# Design review: a nanobody against a Chitinophagaceae hemerythrin-like domain-containing protein

Target sequence: MKPQTPIKRHPAIVSFSKDHHFGLLLVWKIRQGLQNAIQADRISHYVLYFFKEDLEKHFKDEEQLLFSKLPAGDPLRKQAEADHQTIYKLIAAIEKAKTDTRLLSQLADALEQHIRFEERELFNHLQNNFSSEDLEITAGRYPTRSETLEEKWKDTFWVIKK

Starting nanobody, numbered sequentially along the chain: EVQLQASGGGLVQPGGSLRLSCAASGITVSDSIMSWYRQAPGKQREVVATIFIDGIIGYQDSVEGRFTISRDMAKNTVYLQMNSLKPEDTAVYFCNAQYYENLGVDYWGQGTQVTVSS

This is the structural model for those sequences.
């Protein structure tokens, strides 16, 4: 029988891929705020909130549970680690300069490129190179994200009054 | 097999309206980031509207207020209602799906031509 469903991630990786939906949504929110000339510090406060409440842990878990499964010299591991460092540096720069729209644009681009790299290259690499048992042990340690993160944030600057 | 069938294009005068449809099979629209893209002659394909899995919607600035993306779950179909059409909206329109359990794969429909003539 031919499968009629879309291609799914291995269960060990699927939770990380689901997190990337919210990362892409953050990218969209930043770009909408910039496009609509929302005060940059409002965008920056949300970015810092999202990083603290979600993205930082997502990155740490990837480093500890996924990247660590690859040799230190693996080119895709190196790229993923470099991307995380770039994003950490951008977050630190935004914290110091909350009105700088260039930093916000750079973060959106870097985060989107990084997510696409992980989804299109790194995660395929992991799935092709590790057994399901190794990956399932890893998945058992990755906690499910709380969906209430969005409900706690009141300044929904990405929703533009018509 | 995942298939996206885009339809509803046509020729319309400025100020007119069209509704594009994207019927999906092999993928469920509520489990996907669904987008409409367009490509004008000589230009790169650009996103026009996106509906995220949780129902949050984004529009390109040039179409906000004129275009509306929506989903019909019973028909597994995404729509783009295009009002107040301008010559600048002339393009081939494509629907796109990204399944939330593997965002590394884009699924594309065939294009449908929209022409707004003055």
């Amino acid at each position: 029988m031919k499968p009629q469903t879309p291609i799914k991630r291995h269960p060990a990786i699927v939770s990380f891929s689901k997190d990337h939906h919210f990362g892409l949504l953050l990218v969209w929110k930043i770009r909408q705020g910039l496009q609509n000339a929302i005060q940059a510090d409002r965008i920056s406060h949300y970015v810092l909130y999202f990083f603290k409440e979600d993205l930082e842990k997502h990155f740490k878990d990837e480093e500890q549970l996924l990247f660590s499964k690859l040799p230190a010299g693996d080119p895709l591991r190196k790229q993923a680690e470099a991307d995380h460092q770039t994003i950490y540096k951008l977050i630190a720069a935004i914290e110091k300069a909350k009105t700088d729209t260039r930093l916000l644009s750079q973060l959106a681009d870097a985060l989107e490129q990084h997510i696409r790299f992980e989804e299109r290259e790194l995660f395929n690499h992991l799935q092709n190179n590790f057994s399901s048992e190794d990956l399932e042990i890893t998945a058992g340690r990755y906690p499910t994200r709380s969906e209430t993160l969005e409900e706690k944030w009141k300044d929904t600057f990405w929703v533009i009054k018509k | 097999e995942v298939q996206l069938q885009a339809s509803g294009g046509g020729l319309v005068q400025p100020g007119g309206s069209l509704r594009l449809s994207c019927a999906a099979s092999g993928i469920t629209v509520s489990d996907s980031i669904m987008s409409w893209y367009r490509q004008a002659p000589g230009k790169q394909r650009e996103v026009v509207a996106t509906i995220f899995i949780d129902g949050i919607i984004g529009y390109q600035d040039s179409v906000e207020g004129r275009f509306t993306i929506s989903r019909d779950m019973a028909k597994n179909t995404v729509y783009l209602q295009m009002n107040s059409l301008k010559p600048e909206d002339t393009a081939v329109y494509f629907c796109n799906a990204q399944y939330y359990e593997n965002l590394g794969v884009d699924y594309w429909g065939q294009g449908t031509q929209v022409t707004v003539s003055s």

All structures and binding outcomes here are predictions from modelled interfaces, not measurements.

## Step 1: I57F and E101Q

In the binder's CDR2, I57 grazes target W28. In CDR3, E101 forms salt bridges with target K8 and K18, packs on V14 and hydrogen-bonds to R9, backbone to backbone. Carrying I57F and E101Q, the binder is predicted to attach more firmly, and this becomes the working design.

F57 reaches target I160, while Q101 keeps the packing and backbone bond without the salt bridges. The added hydrophobic contact may outweigh the lost charge, though the swaps are not tested separately.

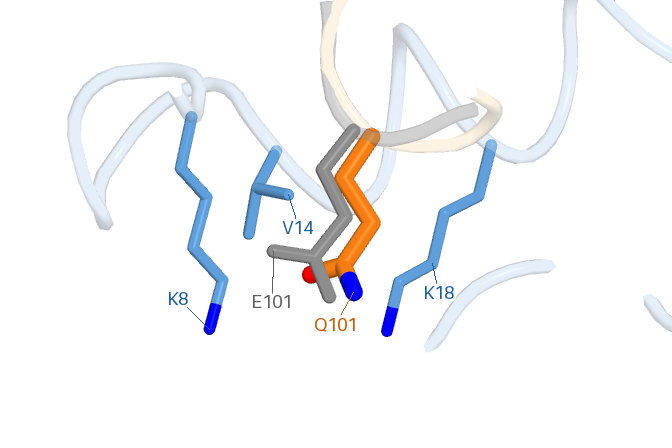
E101Q beside target K8, V14 and K18, with the old side chain gray, the new one orange and target residues blue. Each close-up shows one of several predicted models, with close polar atoms joined by dashes; the text follows the consensus of the predictions, so the two can differ.

## Step 2: Y99S and Q101S

CDR3's Y99 lies against target P6 and K8, and Q101 against K8, V14 and K18. In a word, the prediction for Y99S with Q101S is worse, and by a wide margin.

The variant has no reliable pose. Serines are probably too short to cover these surfaces.

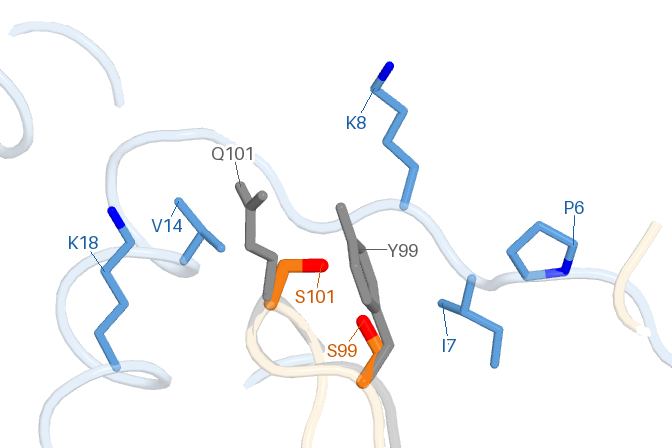
Q101S and Y99S with target P6, I7, K8, V14 and K18.

## Step 3: G26T and G58S

G26 in CDR1 skims target T5 and P6, and G58 in CDR2 skims W28. Computed for G26T with G58S: much weaker binding.

No convincing complex emerges, which such faint contacts do not explain. Either glycine may permit a backbone shape that other residues resist.

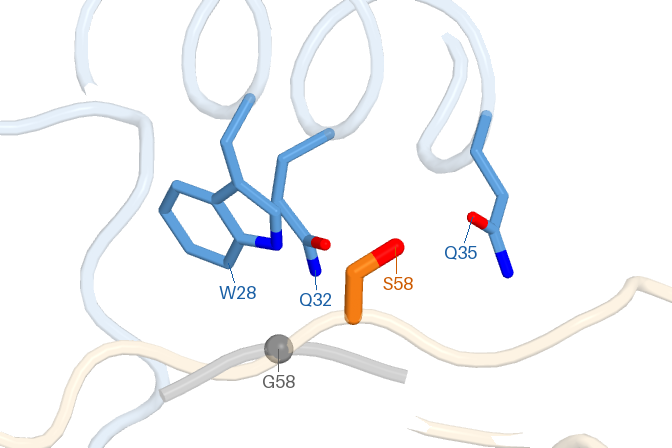
G58S near target W28, Q32 and Q35.

## Step 4: I56W and Y100Q

CDR2's I56 rests on target L25 and W28, and CDR3's Y100 on K18 and H21. The modelled interaction of the I56W/Y100Q variant loses considerable strength against the working design.

W56 adds target W158, but Q100 keeps only K18. Binder Q101 loses its R9 backbone bond and K18 packing, and binder E64 its hydrogen bond to Q35. The bulky indole may shift the binder, or leaving H21 may loosen CDR3.

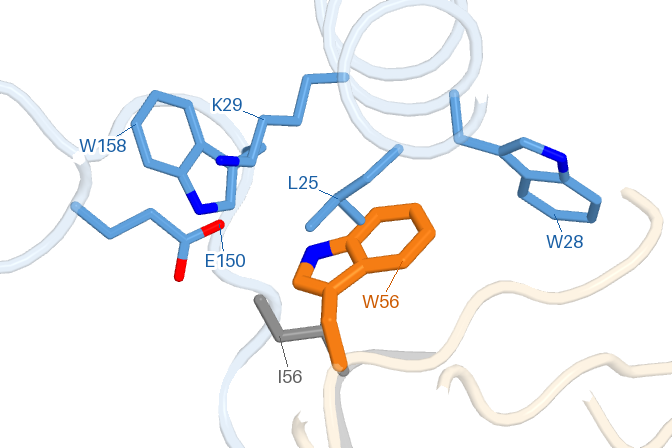
I56W among target L25, W28, K29, E150 and W158.

## Step 5: G26R, G58D and Y99F

The binder's glycines sit lightly by target T5, P6 and W28, while Y99 covers P6 and K8. It would seem that G26R, G58D and Y99F leave predicted affinity far lower.

The binding pose is uncertain. Phenylalanine preserves the ring at 99, so the charged replacements for glycine are plausible suspects, though the missing hydroxyl could also matter.

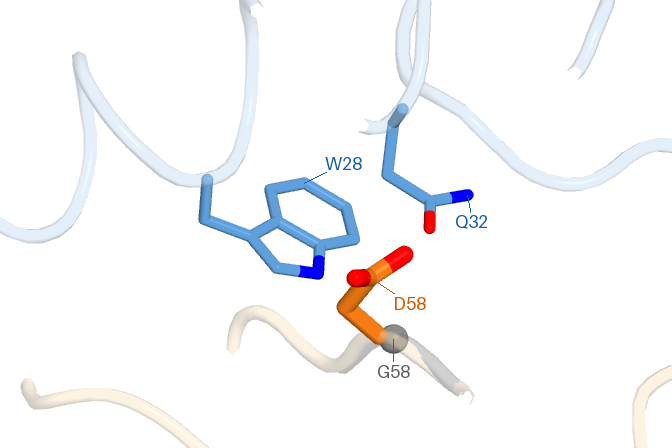
G58D laid onto the earlier design's pose, near target W28 and Q32.

## Step 6: G26Q and Y99L

Binder G26 and Y99 both border target P6, with Y99 also meeting K8. Carrying G26Q and Y99L, the binder is expected to hold much less firmly.

Neither new residue keeps a consistent contact. Binder V2 gains a backbone bond to target Q4, and N102 and V105 engage I7, but CDR3 loses backbone bonds to R9 and S17 and the packing of N102 on K8. The loop appears to resettle, perhaps for want of a flat ring against the proline.

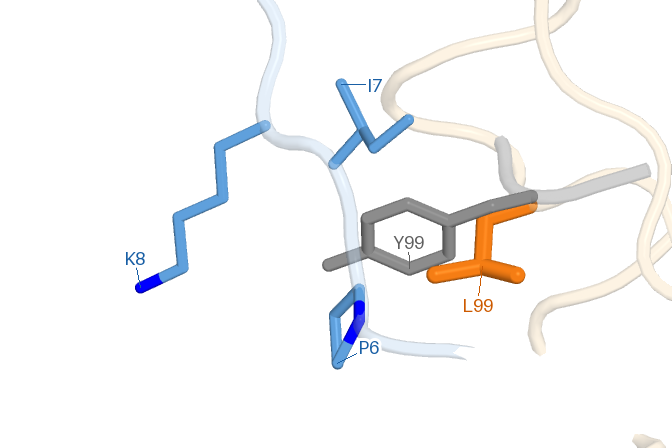
Y99L beside target P6, I7 and K8.

## Step 7: Q98Y and Y107F

In CDR3, Q98 brushes target R116 and R120, while Y107 packs on P6 and hydrogen-bonds to the I7 backbone. Summed up briefly, Q98Y with Y107F is predicted to be far worse.

No dependable pose results. F107 lacks the hydroxyl that likely makes the I7 bond, and Y98 may crowd the arginines.

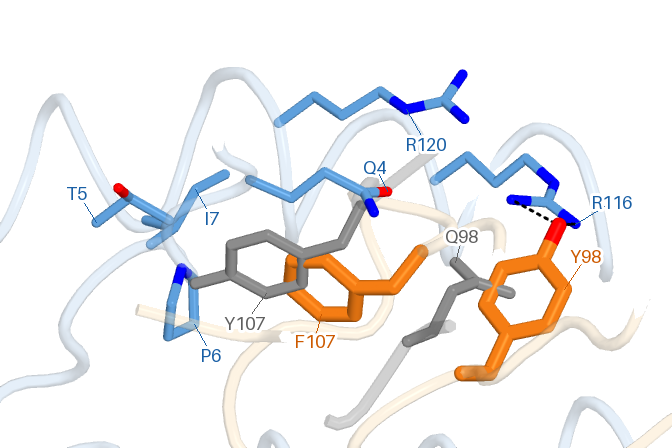
Y107F and Q98Y with target Q4, T5, P6, I7, R116 and R120.

## Step 8: Q101Y, L103N and Y107L

CDR3's Q101 lines target K8, V14 and K18, and Y107 holds P6 and I7. L103 nestles against H20, H21 and E119, its backbone bonding to S17 and E119. Computed for Q101Y, L103N and Y107L: greatly weakened binding.

The binder's placement is unresolved. Making 103 polar while stripping 107 of its ring and hydroxyl probably removes too much support.

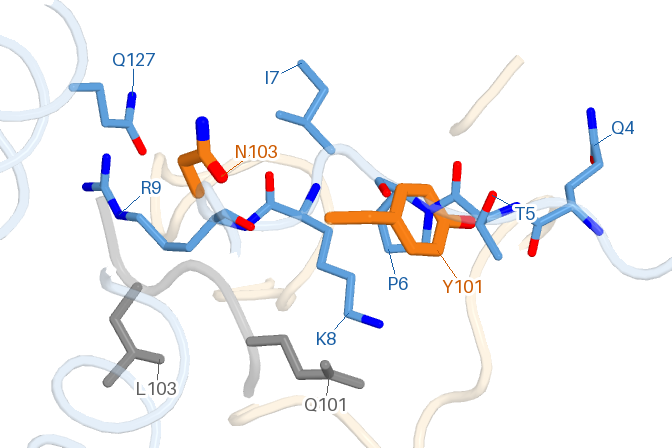
L103N and Q101Y laid onto the earlier design's pose, with target Q4 through R9 and Q127 drawn.

## Step 9: Y59N and Q101E

CDR2's Y59 packs on target I160 and bonds through its backbone to Q35. Binder Q101 sits uncharged against target K8 and K18. The predicted interaction of the Y59N/Q101E variant gains strength, and it becomes the working design.

E101 restores the salt bridges to those lysines. N59 only grazes Q32 and Q35, and binder L103 loses its S17 bond. Charge pairing may contribute, but step 1 improves while removing it, so glutamate cannot take sole credit.

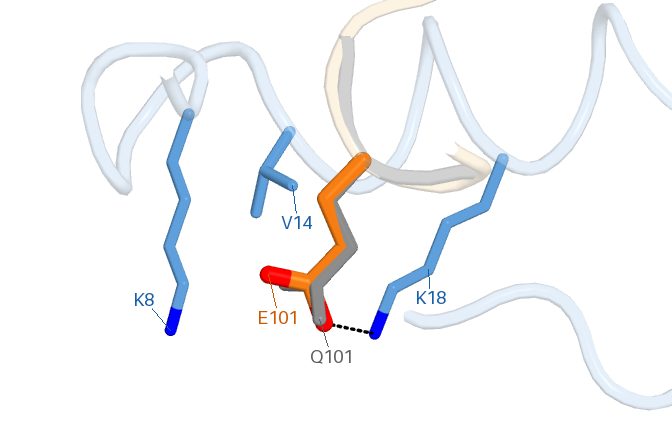
Q101E beside target K8, V14 and K18.

## Step 10: F52V and L103F

CDR2's F52 spans target H21, L24, L25 and W28, and CDR3's L103 fits against H20, H21 and E119. F52V with L103F would seem to leave computed affinity much lower.

There is no trustworthy pose. Valine likely underfills the hydrophobic patch, while phenylalanine may overfill the leucine's site.

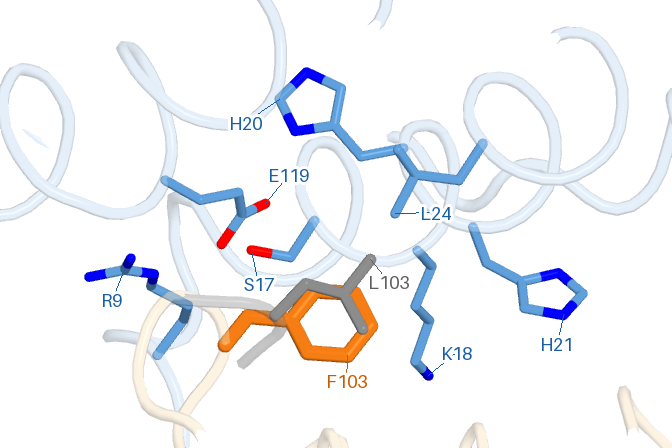
L103F laid onto the earlier design's pose, among target R9, S17, K18, H20, H21, L24 and E119.

## Step 11: F52M and D54L

Binder F52 covers the target's H21 to W28 patch, and nearby D54 sits close to the like-charged target E150. Carrying F52M and D54L, the binder is predicted to attach far less firmly.

The complex is poorly defined, although an acid near E150 is gone. Flexible methionine may be a poor substitute for a rigid ring, or CDR2 may need a polar residue at 54.

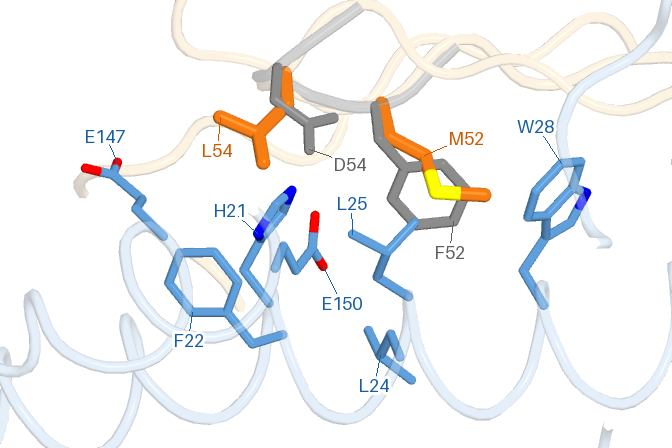
F52M and D54L laid onto the earlier design's pose, with target H21, F22, L24, L25, W28, E147 and E150.

## Step 12: D54I and G58L

CDR2's D54 neighbours target E150, and G58 is at the edge of W28. The short verdict on D54I with G58L is much worse predicted binding.

I54 packs on target F22, L25 and E150, and L58 on W28 and Q32. However, binder I56 leaves W28 and Q98 loses a hydrogen bond to R116. The added bulk appears to displace established contacts.

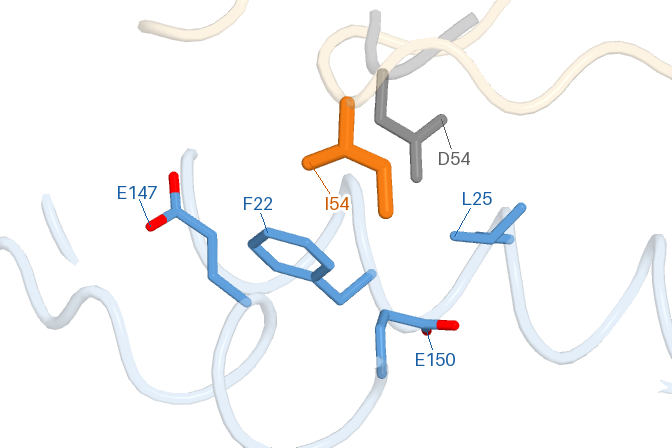
D54I among target F22, L25, E147 and E150.

## Step 13: I53L and E101Y

CDR2's I53 packs on target H21 and bonds to it through the backbone, while binder E101 pairs with K8 and K18. Computed for I53L with E101Y: weaker binding.

L53 keeps the packing but loses the bond. Y101 keeps its packing and R9 bond without salt bridges, and binder N102 leaves K8. New contacts from binder E1 to P3 and Y107 to the T5 backbone apparently do not compensate.

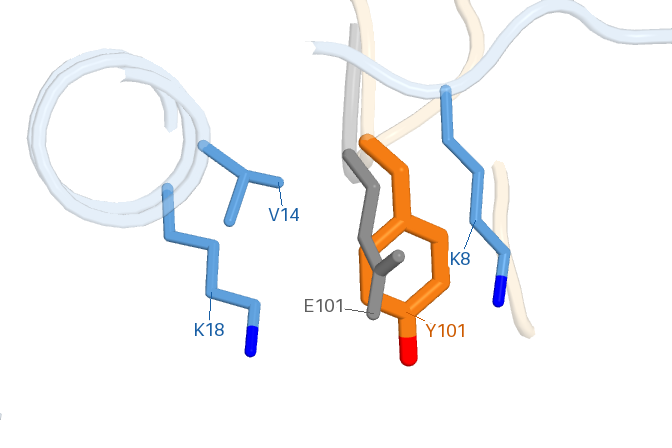
E101Y beside target K8, V14 and K18.

## Step 14: F52A and F57L

Binder F52 lies across target H21, L24, L25 and W28, whereas F57 now only brushes W28 and I160. The modelled interaction of the F52A/F57L variant loses much of its strength.

No clear pose remains. F52A is the likelier cause, since alanine would leave that broad patch uncovered.

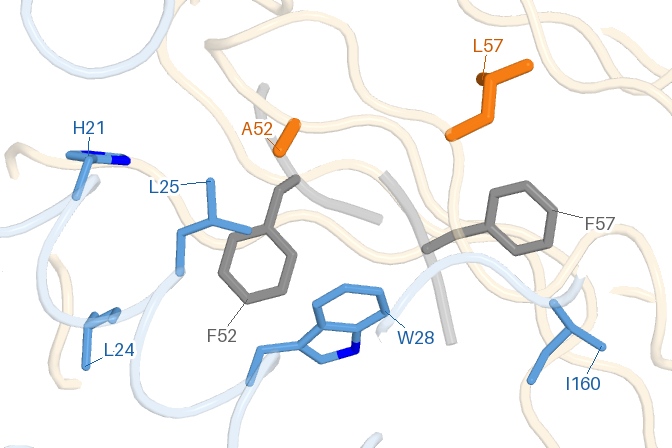
F52A and F57L with target H21, L24, L25, W28 and I160.

## Step 15: D54E, Q98E and Y100V

Binder D54 is near target E150, Q98 hydrogen-bonds to R116, and Y100 rests on K18 and H21. It would seem that D54E, Q98E and Y100V leave predicted affinity higher, and they enter the working design.

E54 packs on target F22, E98 forms a salt bridge with R116, and V100 retains H21. Binder D106 loses its salt bridge to R120. The longer acid at 54 may steer its charge away from E150, and the new charge pair probably helps too.

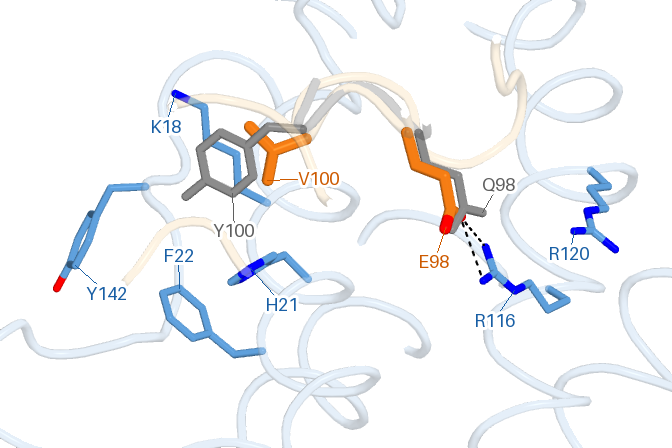
Y100V and Q98E with target K18, H21, F22, R116, R120 and Y142.

## Step 16: E54D and N59Y

In CDR2, E54 leans on target F22 and N59 skirts Q32 and Q35. Carrying E54D and N59Y, the binder is expected to attach less firmly, so the working design stands.

Y59 regains target Q35 and I160, and binder V100 picks up K18, but D54 leaves F22 and again approaches E150. Repulsion may explain the decline, although tyrosine at 59 could itself be unfavorable, consistent with step 9.

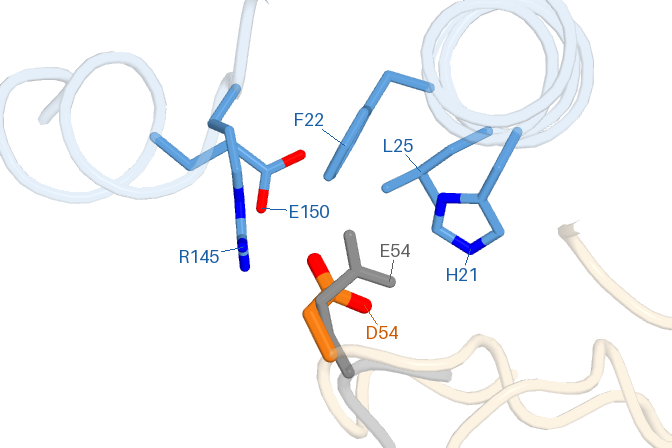
E54D near target H21, F22, L25, R145 and E150.

## The final design

The best design comes from step 15: EVQLQASGGGLVQPGGSLRLSCAASGITVSDSIMSWYRQAPGKQREVVATIFIEGIFGNQDSVEGRFTISRDMAKNTVYLQMNSLKPEDTAVYFCNAEYVENLGVDYWGQGTQVTVSS

It carries D54E, I57F, Y59N, Q98E and Y100V, with E101 restored. Its interface is confidently modelled, and its predicted binding is far better than the starting nanobody's.

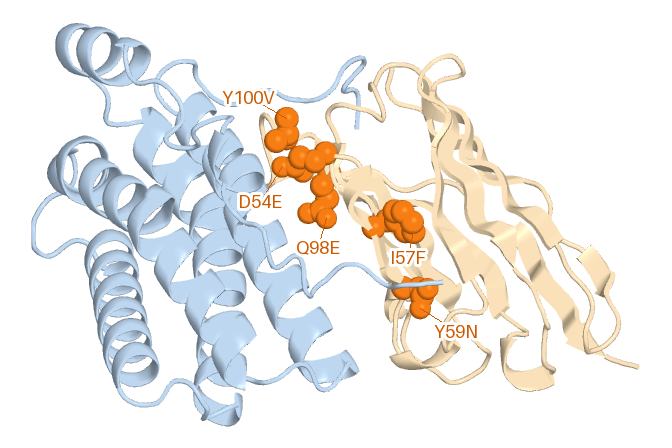
The final complex, with the target pale blue, the binder pale orange and side chains that differ from the start as orange spheres.

## What the target wants

Because swaps come in groups, these preferences are inferences. The predictions favor hydrophobic coverage of target H21, L24, L25 and W28, centred on the ring of binder F52 and flanked by I53 and I56. In CDR3, they favor L103 against target H20, H21 and E119, and tyrosines at 99 and 107 on P6. Backbone bonds to target R9, H21 and E119 persist in the final interface.

Glutamate suits binder 98 opposite R116 and 101 opposite K18, though glutamine also serves at 101. At 54, glutamate appears preferable to aspartate, reaching target F22. Valine suffices at 100, where it keeps contact with H21.

The predictions argue against shrinking binder F52, replacing G26 or G58, or disturbing Y99, L103 and Y107. They also discourage extra bulk at 56 and 58, where new contacts come with losses elsewhere.